Biochemist: The starting design is a nanobody against a bacterial DUF4440 domain-containing protein.

Target: MTVQADLAAFFADYVEAFARRDPDRLSDLWEPVGLFPSPTGNFAMPRAAFRDHCVTLMEFYRQQGVVRPVGDLLSAEALFPDVAQARMAYRMLGEAGEIIATWEHVYILRRSDRWRISLTIADGEMAAWADKGVDL

Nanobody: QVKLEESGGGLVQAGRSLRLSCAASEHIKFVSTMGWFRQAPGKERESVAVISLREGITSYADSVKGRFTISRDNAKKTLYLQMNSLKPEDTAVYYCAALYPPGGEFSSWGQGTQVTVSS

The two are predicted to dock like this:
């Protein structure tokens, strides 16, 4: 099975966990420690802290009227046999099917017993919400 | 955005302790994580310690593990950094910061407080 097929299935699971508001599944799809590189500094987040992060994030989405997150796998490339890079495009849909916000995220994943996210670069999400007039 | 205001910095001898405080505005809705960062002259800003706001899960830079403790009060409006066994290499401007989940980075920052550790 190709890395592209594997990661398509992985991110379908990931997006579905967001859609059903399942922070336990979301955090289980991450490594025990996740990395968040950014221009203002890098930090690490234990899986339990990422679970907290997801709970807050899903509450935020609900307040913005998001009822259905949709994700499209734009690319998936093996960097090594058990290390891959993926780029996802997200569309957050409202109750009428309208697009509330869109952005892309980049991920590095590692496979041990299964694929898990090691690192994400969350490019553009904050700006997407600001463009919609959301004051955080 | 949450407003953040650090205090407690100063000059201290190596081996001694210092406690930093960060007062947060009452409107911390949708802040998922708070943290302390530091920047020494000529260096990049680095994460020191972070704490999640719901369950209080902490994470520390290796250079400060066992010496620094991040915490917050029961009202969840004040963040602390207890810095024990200070070393000259801990000299930096220390920043309080808040993470909003929609972004992948800390986006609210205090003005910073100077910590200087003399040998």
């Amino acid at each position: 099975m190709t890395v592209q097929a594997d990661l398509a299935a992985f991110f379908a699971d990931y997006v579905e966990a967001f859609a059903r508001r399942d922070p336990d599944r979301l955090s289980d799809l991450w490594e025990p420690v996740g990395l968040f590189p950014s221009p203002t500094g890098n930090f690490a987040m234990p899986r339990a802290a990422f679970r907290d992060h997801c709970v807050t994030l899903m509450e935020f989405y609900r307040q913005q009227g998001v009822v259905r997150p949709v994700g499209d796998l734009l690319s998936a490339e093996a960097l090594f046999p058990d290390v891959a890079q993926a780029r996802m495009a997200y569309r957050m849909l409202g109750e009428a099917g309208e697009i509330i916000a869109t952005w892309e995220h980049v991920y590095i994943l590692r496979r041990s017993d299964r694929w898990r996210i090691s690192l994400t670069i969350a490019d553009g999400e904050m700006a997407a919400w600001a463009d919609k007039g959301v004051d955080l | 955005q949450v407003k953040l205001e650090e205090s407690g910095g100063g000059l201290v001898q190596a081996g001694r302790s210092l406690r930093l405080s960060c007062a947060a505005s009452e409107h911390i809705k949708f802040v998922s994580t708070m943290g302390w960062f530091r920047q020494a002259p000529g260096k990049e800003r680095e994460s020191v310690a972070v704490i999640s706001l719901r369950e209080g899960i902490t994470s520390y830079a290796d250079s400060v593990k066992g010496r620094f403790t991040i915490s917050r009060d029961n009202a969840k409006k004040t963040l602390y950094l207890q810095m024990n066994s200070l070393k000259p290499e801990d000299t930096a401007v220390y920043y309080c910061a808040a993470l909003y989940p929609p972004g992948g980075e800390f986006s609210s920052w205090g003005q910073g407080t100077q910590v200087t550790v003399s040998s």

How does it sit?

Structural biologist: All structures and binding effects here are computed, not measured. Numbering is sequential along each chain, without an antibody scheme. CDR1 lies against target His53, Thr56 and Phe60, and CDR2 covers target Pro46, Ala49 and Asp52. CDR3 stretches from target Phe43 across to Trp129 and Leu136.

Biochemist: What does E55R do in CDR2?

Structural biologist: Binder Glu55 makes a backbone hydrogen bond to target Asp52, with their negative charges close together. Computed binding goes up. Arg55 keeps that bond, forms a salt bridge with Asp52 and hydrogen-bonds to the backbone of target Ala48. Replacing repulsion with attraction probably outweighs having target Arg51 nearby. This mutant becomes the parent, the base for further edits.

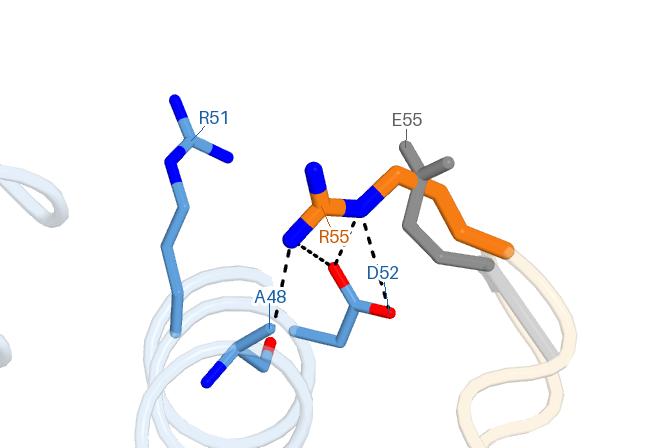
E55R near target Ala48, Arg51 and Asp52, with the old side chain gray, the new one orange and target residues blue. Here and below, any dashes link polar atoms that lie close in one sampled model; the text goes by what most predictions agree on, which may be fewer bonds.

Biochemist: And L99G/P101G/G103P/S107D in CDR3?

Structural biologist: Binder Leu99 rests on target Phe43 and His53, and Pro101 on target His53, Thr56 and Leu57, while Gly103 and Ser107 only graze the surface. The mutant underperforms badly in silico, with no reliable placement. Stripping two contacting side chains while relocating a proline may disorganize the loop.

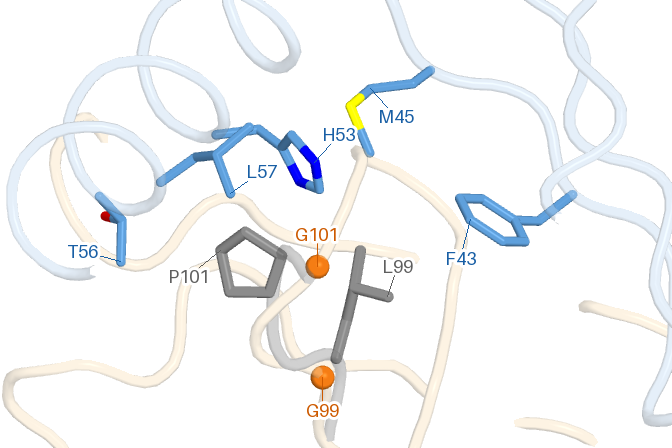
P101G and L99G overlaid on the parent's pose, near target Phe43, His53 and Leu57.

Biochemist: What about S52V in CDR2?

Structural biologist: Binder Ser52 sits against target Ala49 and hydrogen-bonds to target Asp52. Computed binding goes down sharply. Valine touches both but cannot make that bond, and binder Arg55 loses its backbone bond to Asp52 too. The small hydroxyl seems to help seat CDR2.

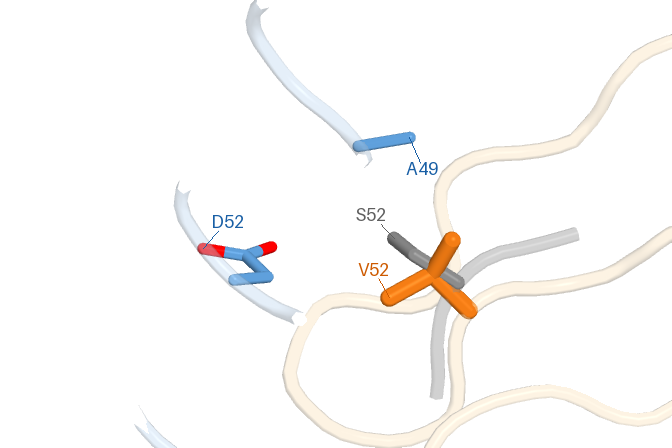
S52V beside target Ala49 and Asp52.

Biochemist: How does R55Y/S59V/P102L/G104S fare?

Structural biologist: In CDR2, Arg55 holds the salt bridge and Ser59 touches target Pro46. In CDR3, Pro102 nestles among target Leu57, Phe60, Glu125, Trp129 and Leu136, and Gly104 brushes target Phe36. This mutant underperforms in silico. Val59 still meets Pro46, and Leu102 and Ser104 bond to the target backbone at Met126 and Ala122, respectively. Tyr55 loses the salt bridge, which might outweigh those gains, though no edit is isolated.

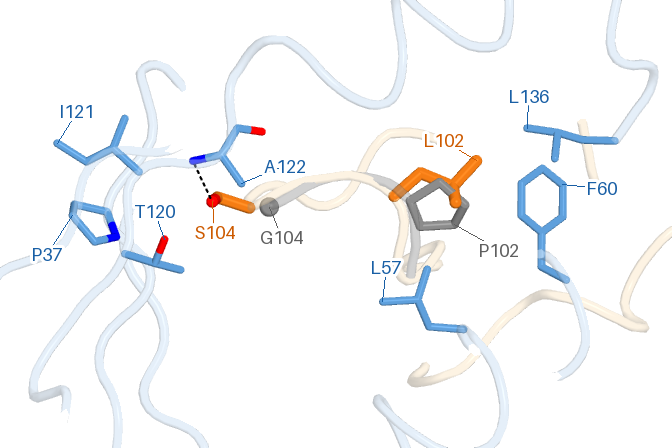
P102L and G104S near target Leu57, Phe60, Ala122 and Leu136.

Biochemist: And P102G alone?

Structural biologist: It removes the proline ring from that same largely hydrophobic patch. The mutant outperforms the parent in silico and replaces it. Gly102 makes only glancing contacts, while binder Pro101 moves from target His53 and Thr56 to Phe60. The contacts alone don't explain the gain; perhaps glycine lets the loop settle with less strain.

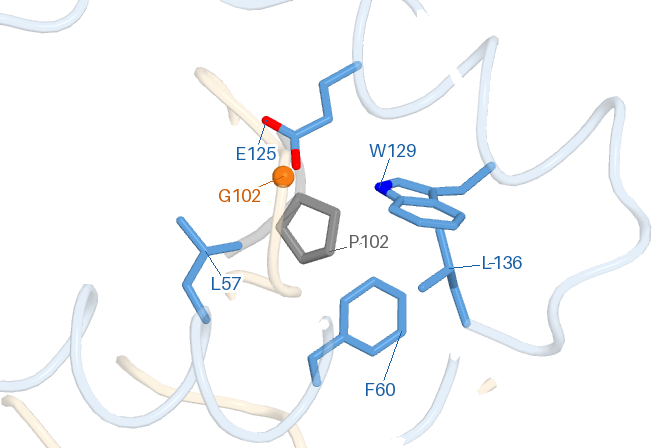
P102G among target Leu57, Phe60, Glu125, Trp129 and Leu136.

Biochemist: What happens with F30G/R54S/R55H/G104Y?

Structural biologist: Phe30 in CDR1 leans on target Glu59, Phe60 and Gln63. Binder Arg54 and Arg55 form salt bridges with target Glu59 and Asp52, respectively, and Gly104 hardly engages. Computed binding goes up, and all four edits pass into the parent.

Gly30 and Ser54 make little contact, and His55 hydrogen-bonds to Asp52. Tyr104 now occupies a pocket formed by target Phe36, Phe50, His53, Leu57, His105, Ala122 and Glu125, while binder Tyr100 gains target Phe60 and Trp129. Burying an aromatic ring plausibly pays for the lost contacts, but the gain belongs to the set.

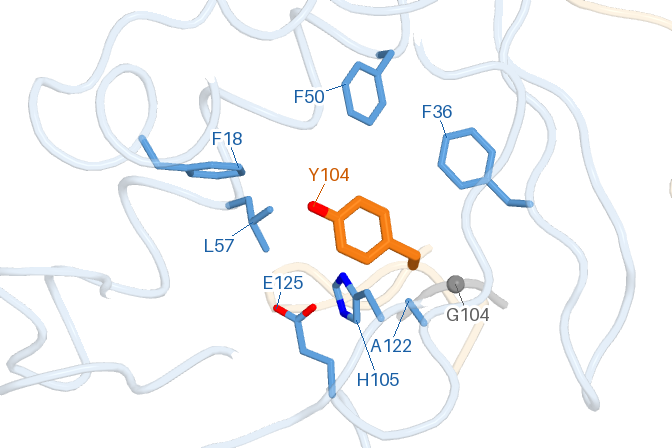
G104Y among target Phe36, Phe50, Leu57, His105, Ala122 and Glu125.

Biochemist: What about T58A/Y100M/G103E/Y104K?

Structural biologist: Thr58 in CDR2 skims target Pro46. Binder Tyr100 contacts target Phe60, Met126, Trp129 and Leu136, Gly103 makes a backbone bond to target His53, and Tyr104 fills the pocket. Computed binding goes down steeply, and the modelled complex is too uncertain to read. Burying lysine's charge among mostly nonpolar residues is one likely cost.

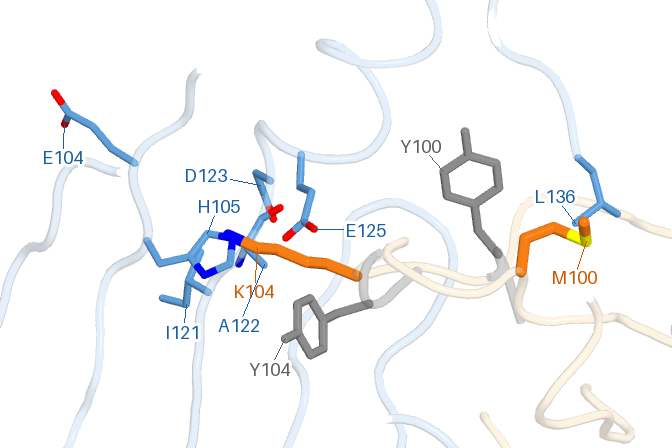
Y104K and Y100M overlaid on the parent's pose, near target His105, Ala122, Glu125 and Leu136.

Biochemist: And Y104F by itself?

Structural biologist: That takes only the hydroxyl from the tyrosine in the pocket. Computed binding is essentially unchanged. Phe104 keeps the same neighbors except target Glu125, suggesting that the ring matters more than the hydroxyl. The parent retains tyrosine.

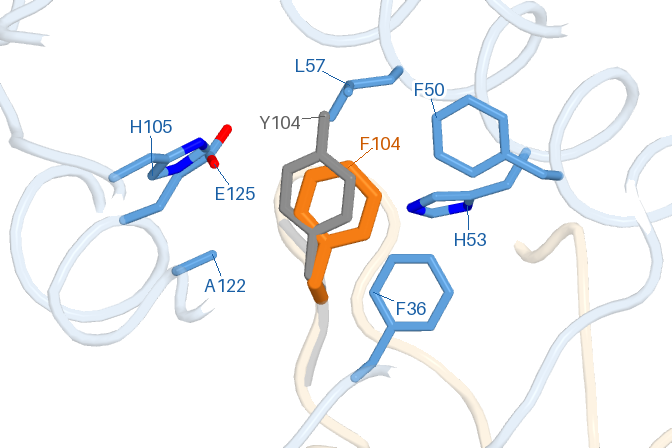
Y104F among target Phe36, Phe50, His53, His105 and Glu125.

Biochemist: What does F106Y do in CDR3?

Structural biologist: Binder Phe106 lies on target Phe43 and makes a backbone hydrogen bond to target Thr40. In silico, the mutant underperforms by a wide margin. Tyr106 preserves both interactions, but binder Thr33, Phe37 and Ser52 lose touch with target Met45, Gly41 and Ala49, respectively. Local contacts don't explain the drop; the added hydroxyl may disturb the overall fit.

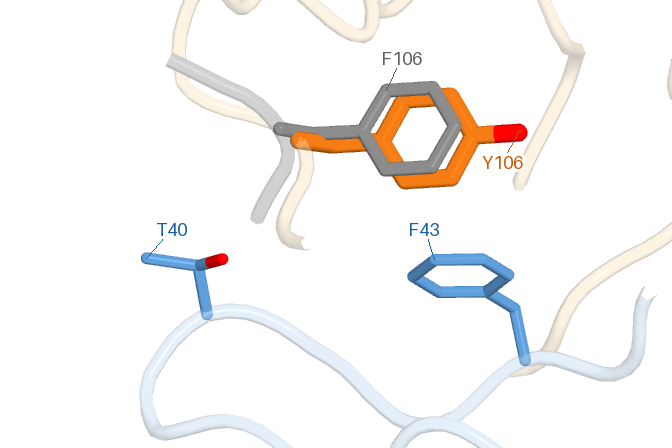
F106Y beside target Thr40 and Phe43.

Biochemist: How about T33Y in CDR1?

Structural biologist: Binder Thr33 touches target Met45. Computed binding goes down. Tyrosine reaches target Phe43 and Ala49 as well, but binder Ser32 parts from target Thr56, and framework Phe37 and Ser47 from target Gly41 and Phe43. The larger ring may prop the surfaces apart.

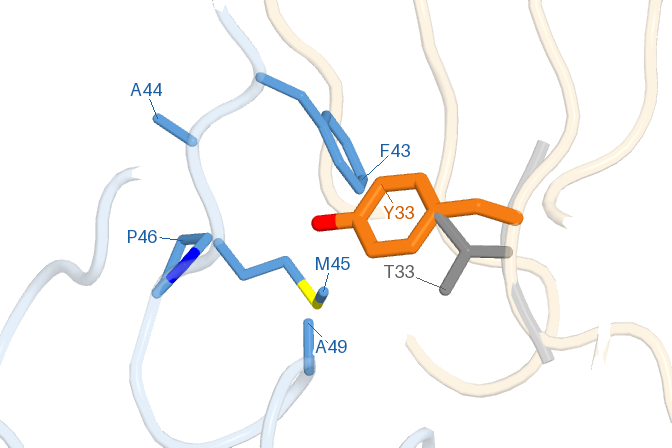
T33Y near target Phe43, Met45 and Ala49.

Biochemist: And I57L/S59I/P101N/Y104E?

Structural biologist: In CDR2, Ile57 covers target Pro46, Ala48 and Ala49, with Ser59 also on Pro46. Binder Pro101 meets target Phe60 and Leu136, and Tyr104 holds the pocket. The mutant heavily underperforms in silico, and no trustworthy arrangement emerges. Glutamate would replace the buried ring with a negative charge near target Glu125, a plausible penalty, although the other edits may contribute.

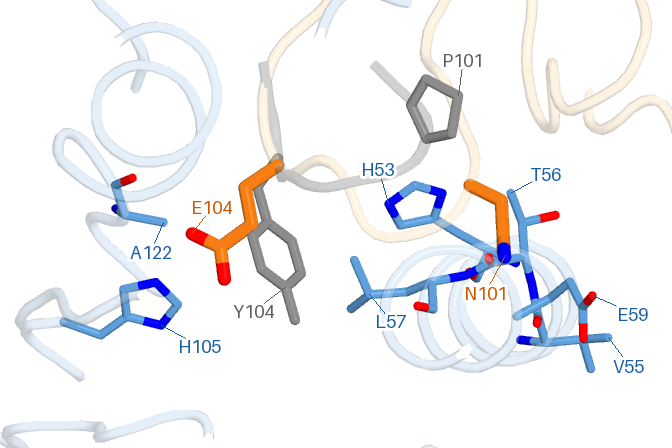
Y104E and P101N overlaid on the parent's pose, near target His53, Leu57, His105 and Ala122.

Biochemist: What comes of P101S/Y104R/E105I/F106P?

Structural biologist: Binder Pro101 and Tyr104 sit as just described, Glu105 touches target Met126 close to Asp123, and Phe106 rests on target Phe43. Computed binding goes far down, leaving the nanobody's position unresolved. Two aromatic contacts are removed together, and proline, lacking a backbone NH, may also disrupt the bond to target Thr40.

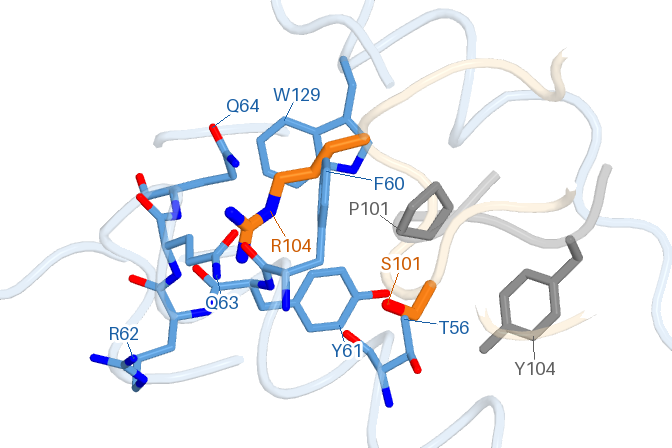
Y104R and P101S overlaid on the parent's pose, near target Thr56, Phe60, Tyr61 and Trp129.

Biochemist: How does L99I/Y100F/G102M/Y104H compare?

Structural biologist: Binder Leu99 contacts target Phe43 and His53, Tyr100 lies against target Trp129, Gly102 makes a backbone bond to that tryptophan, and Tyr104 is in the pocket. This mutant greatly underperforms in silico and has no dependable binding geometry. Methionine could restrict the loop, and histidine, though aromatic, may be too small and polar for the pocket.

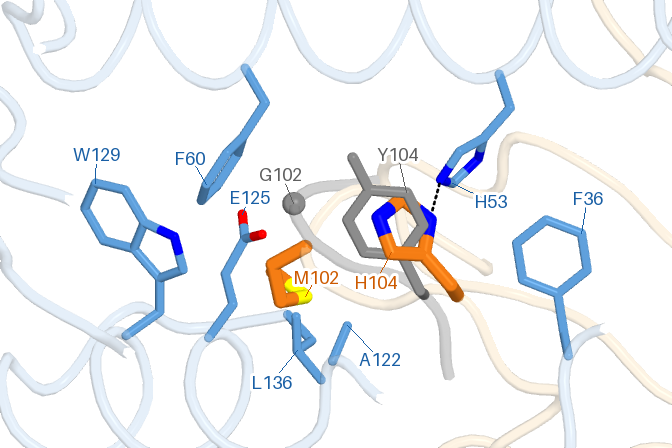
Y104H and G102M near target Phe36, His53, Phe60 and Trp129.

Biochemist: What about E105Q?

Structural biologist: Binder Glu105 touches target Met126, with its charge near the similarly negative target Asp123. Computed binding holds about level. Gln105 keeps Met126, adds target Pro39 and hydrogen-bonds to the backbone of Asp123. The new contacts bring no evident benefit, and the repulsion was perhaps mild. The parent keeps glutamate.

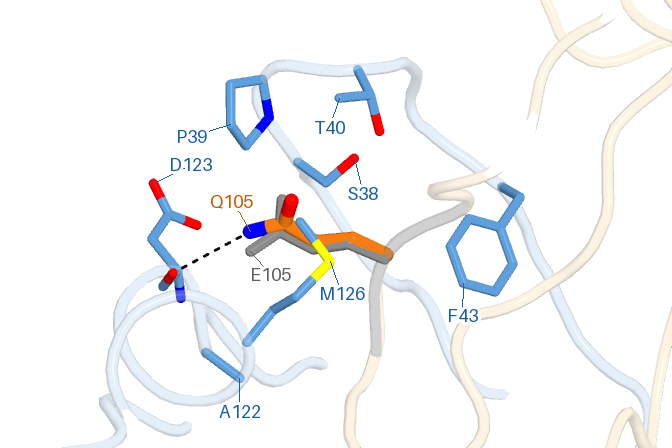
E105Q near target Pro39, Asp123 and Met126.

Biochemist: And S52D/S59D/L99V/F106Y?

Structural biologist: Binder Ser52 bonds to target Asp52, Ser59 touches target Pro46, and Leu99 and Phe106 share target Phe43. Computed binding goes down a long way, and the nanobody shifts. Its new aspartates make little or no steady contact, and Val99 loses target His53, although Tyr106 spreads along target Thr40 through Phe43. Repulsion from target Asp52 probably contributes, and F106Y is already costly alone.

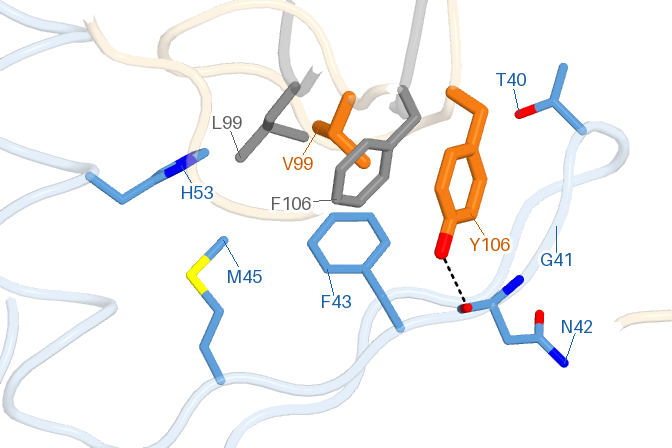
F106Y and L99V near target Thr40, Asn42, Phe43 and His53.

Biochemist: Where does that leave the parent?

Structural biologist: It is the best design overall, carrying F30G/R54S/E55H/P102G/G104Y relative to the start. It far outperforms the starting design in silico, and its interface is predicted with confidence.

Final sequence: QVKLEESGGGLVQAGRSLRLSCAASEHIKGVSTMGWFRQAPGKERESVAVISLSHGITSYADSVKGRFTISRDNAKKTLYLQMNSLKPEDTAVYYCAALYPGGYEFSSWGQGTQVTVSS

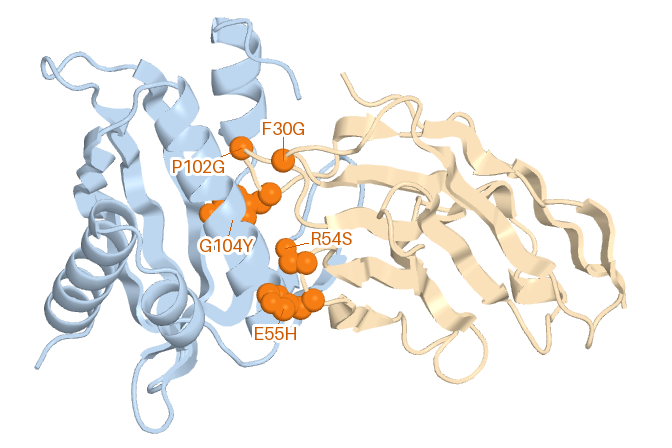
The whole final complex, with the target pale blue, the binder pale orange and side chains that differ from the start as orange spheres.

Biochemist: What does this target want from a binder?

Structural biologist: The predictions favor an aromatic CDR3: tyrosine or phenylalanine at 104 for the pocket lined by target Phe36 and Phe50, Tyr100 against target Phe60 and Trp129, and Phe106 alongside Leu99 on target Phe43. Glycine is preferred to proline at binder position 102, possibly for flexibility. Facing target Asp52, they favor serine at binder position 52 and a hydrogen-bond donor such as arginine or histidine at 55.

They disfavor acidic side chains near target Asp52 and, on the binder, valine at 52 or tyrosine at 33 or 106. Charged residues or histidine at 104 also look unfavorable, though these appear only alongside other edits. Extra contacts are worth little if the neighboring ones come loose.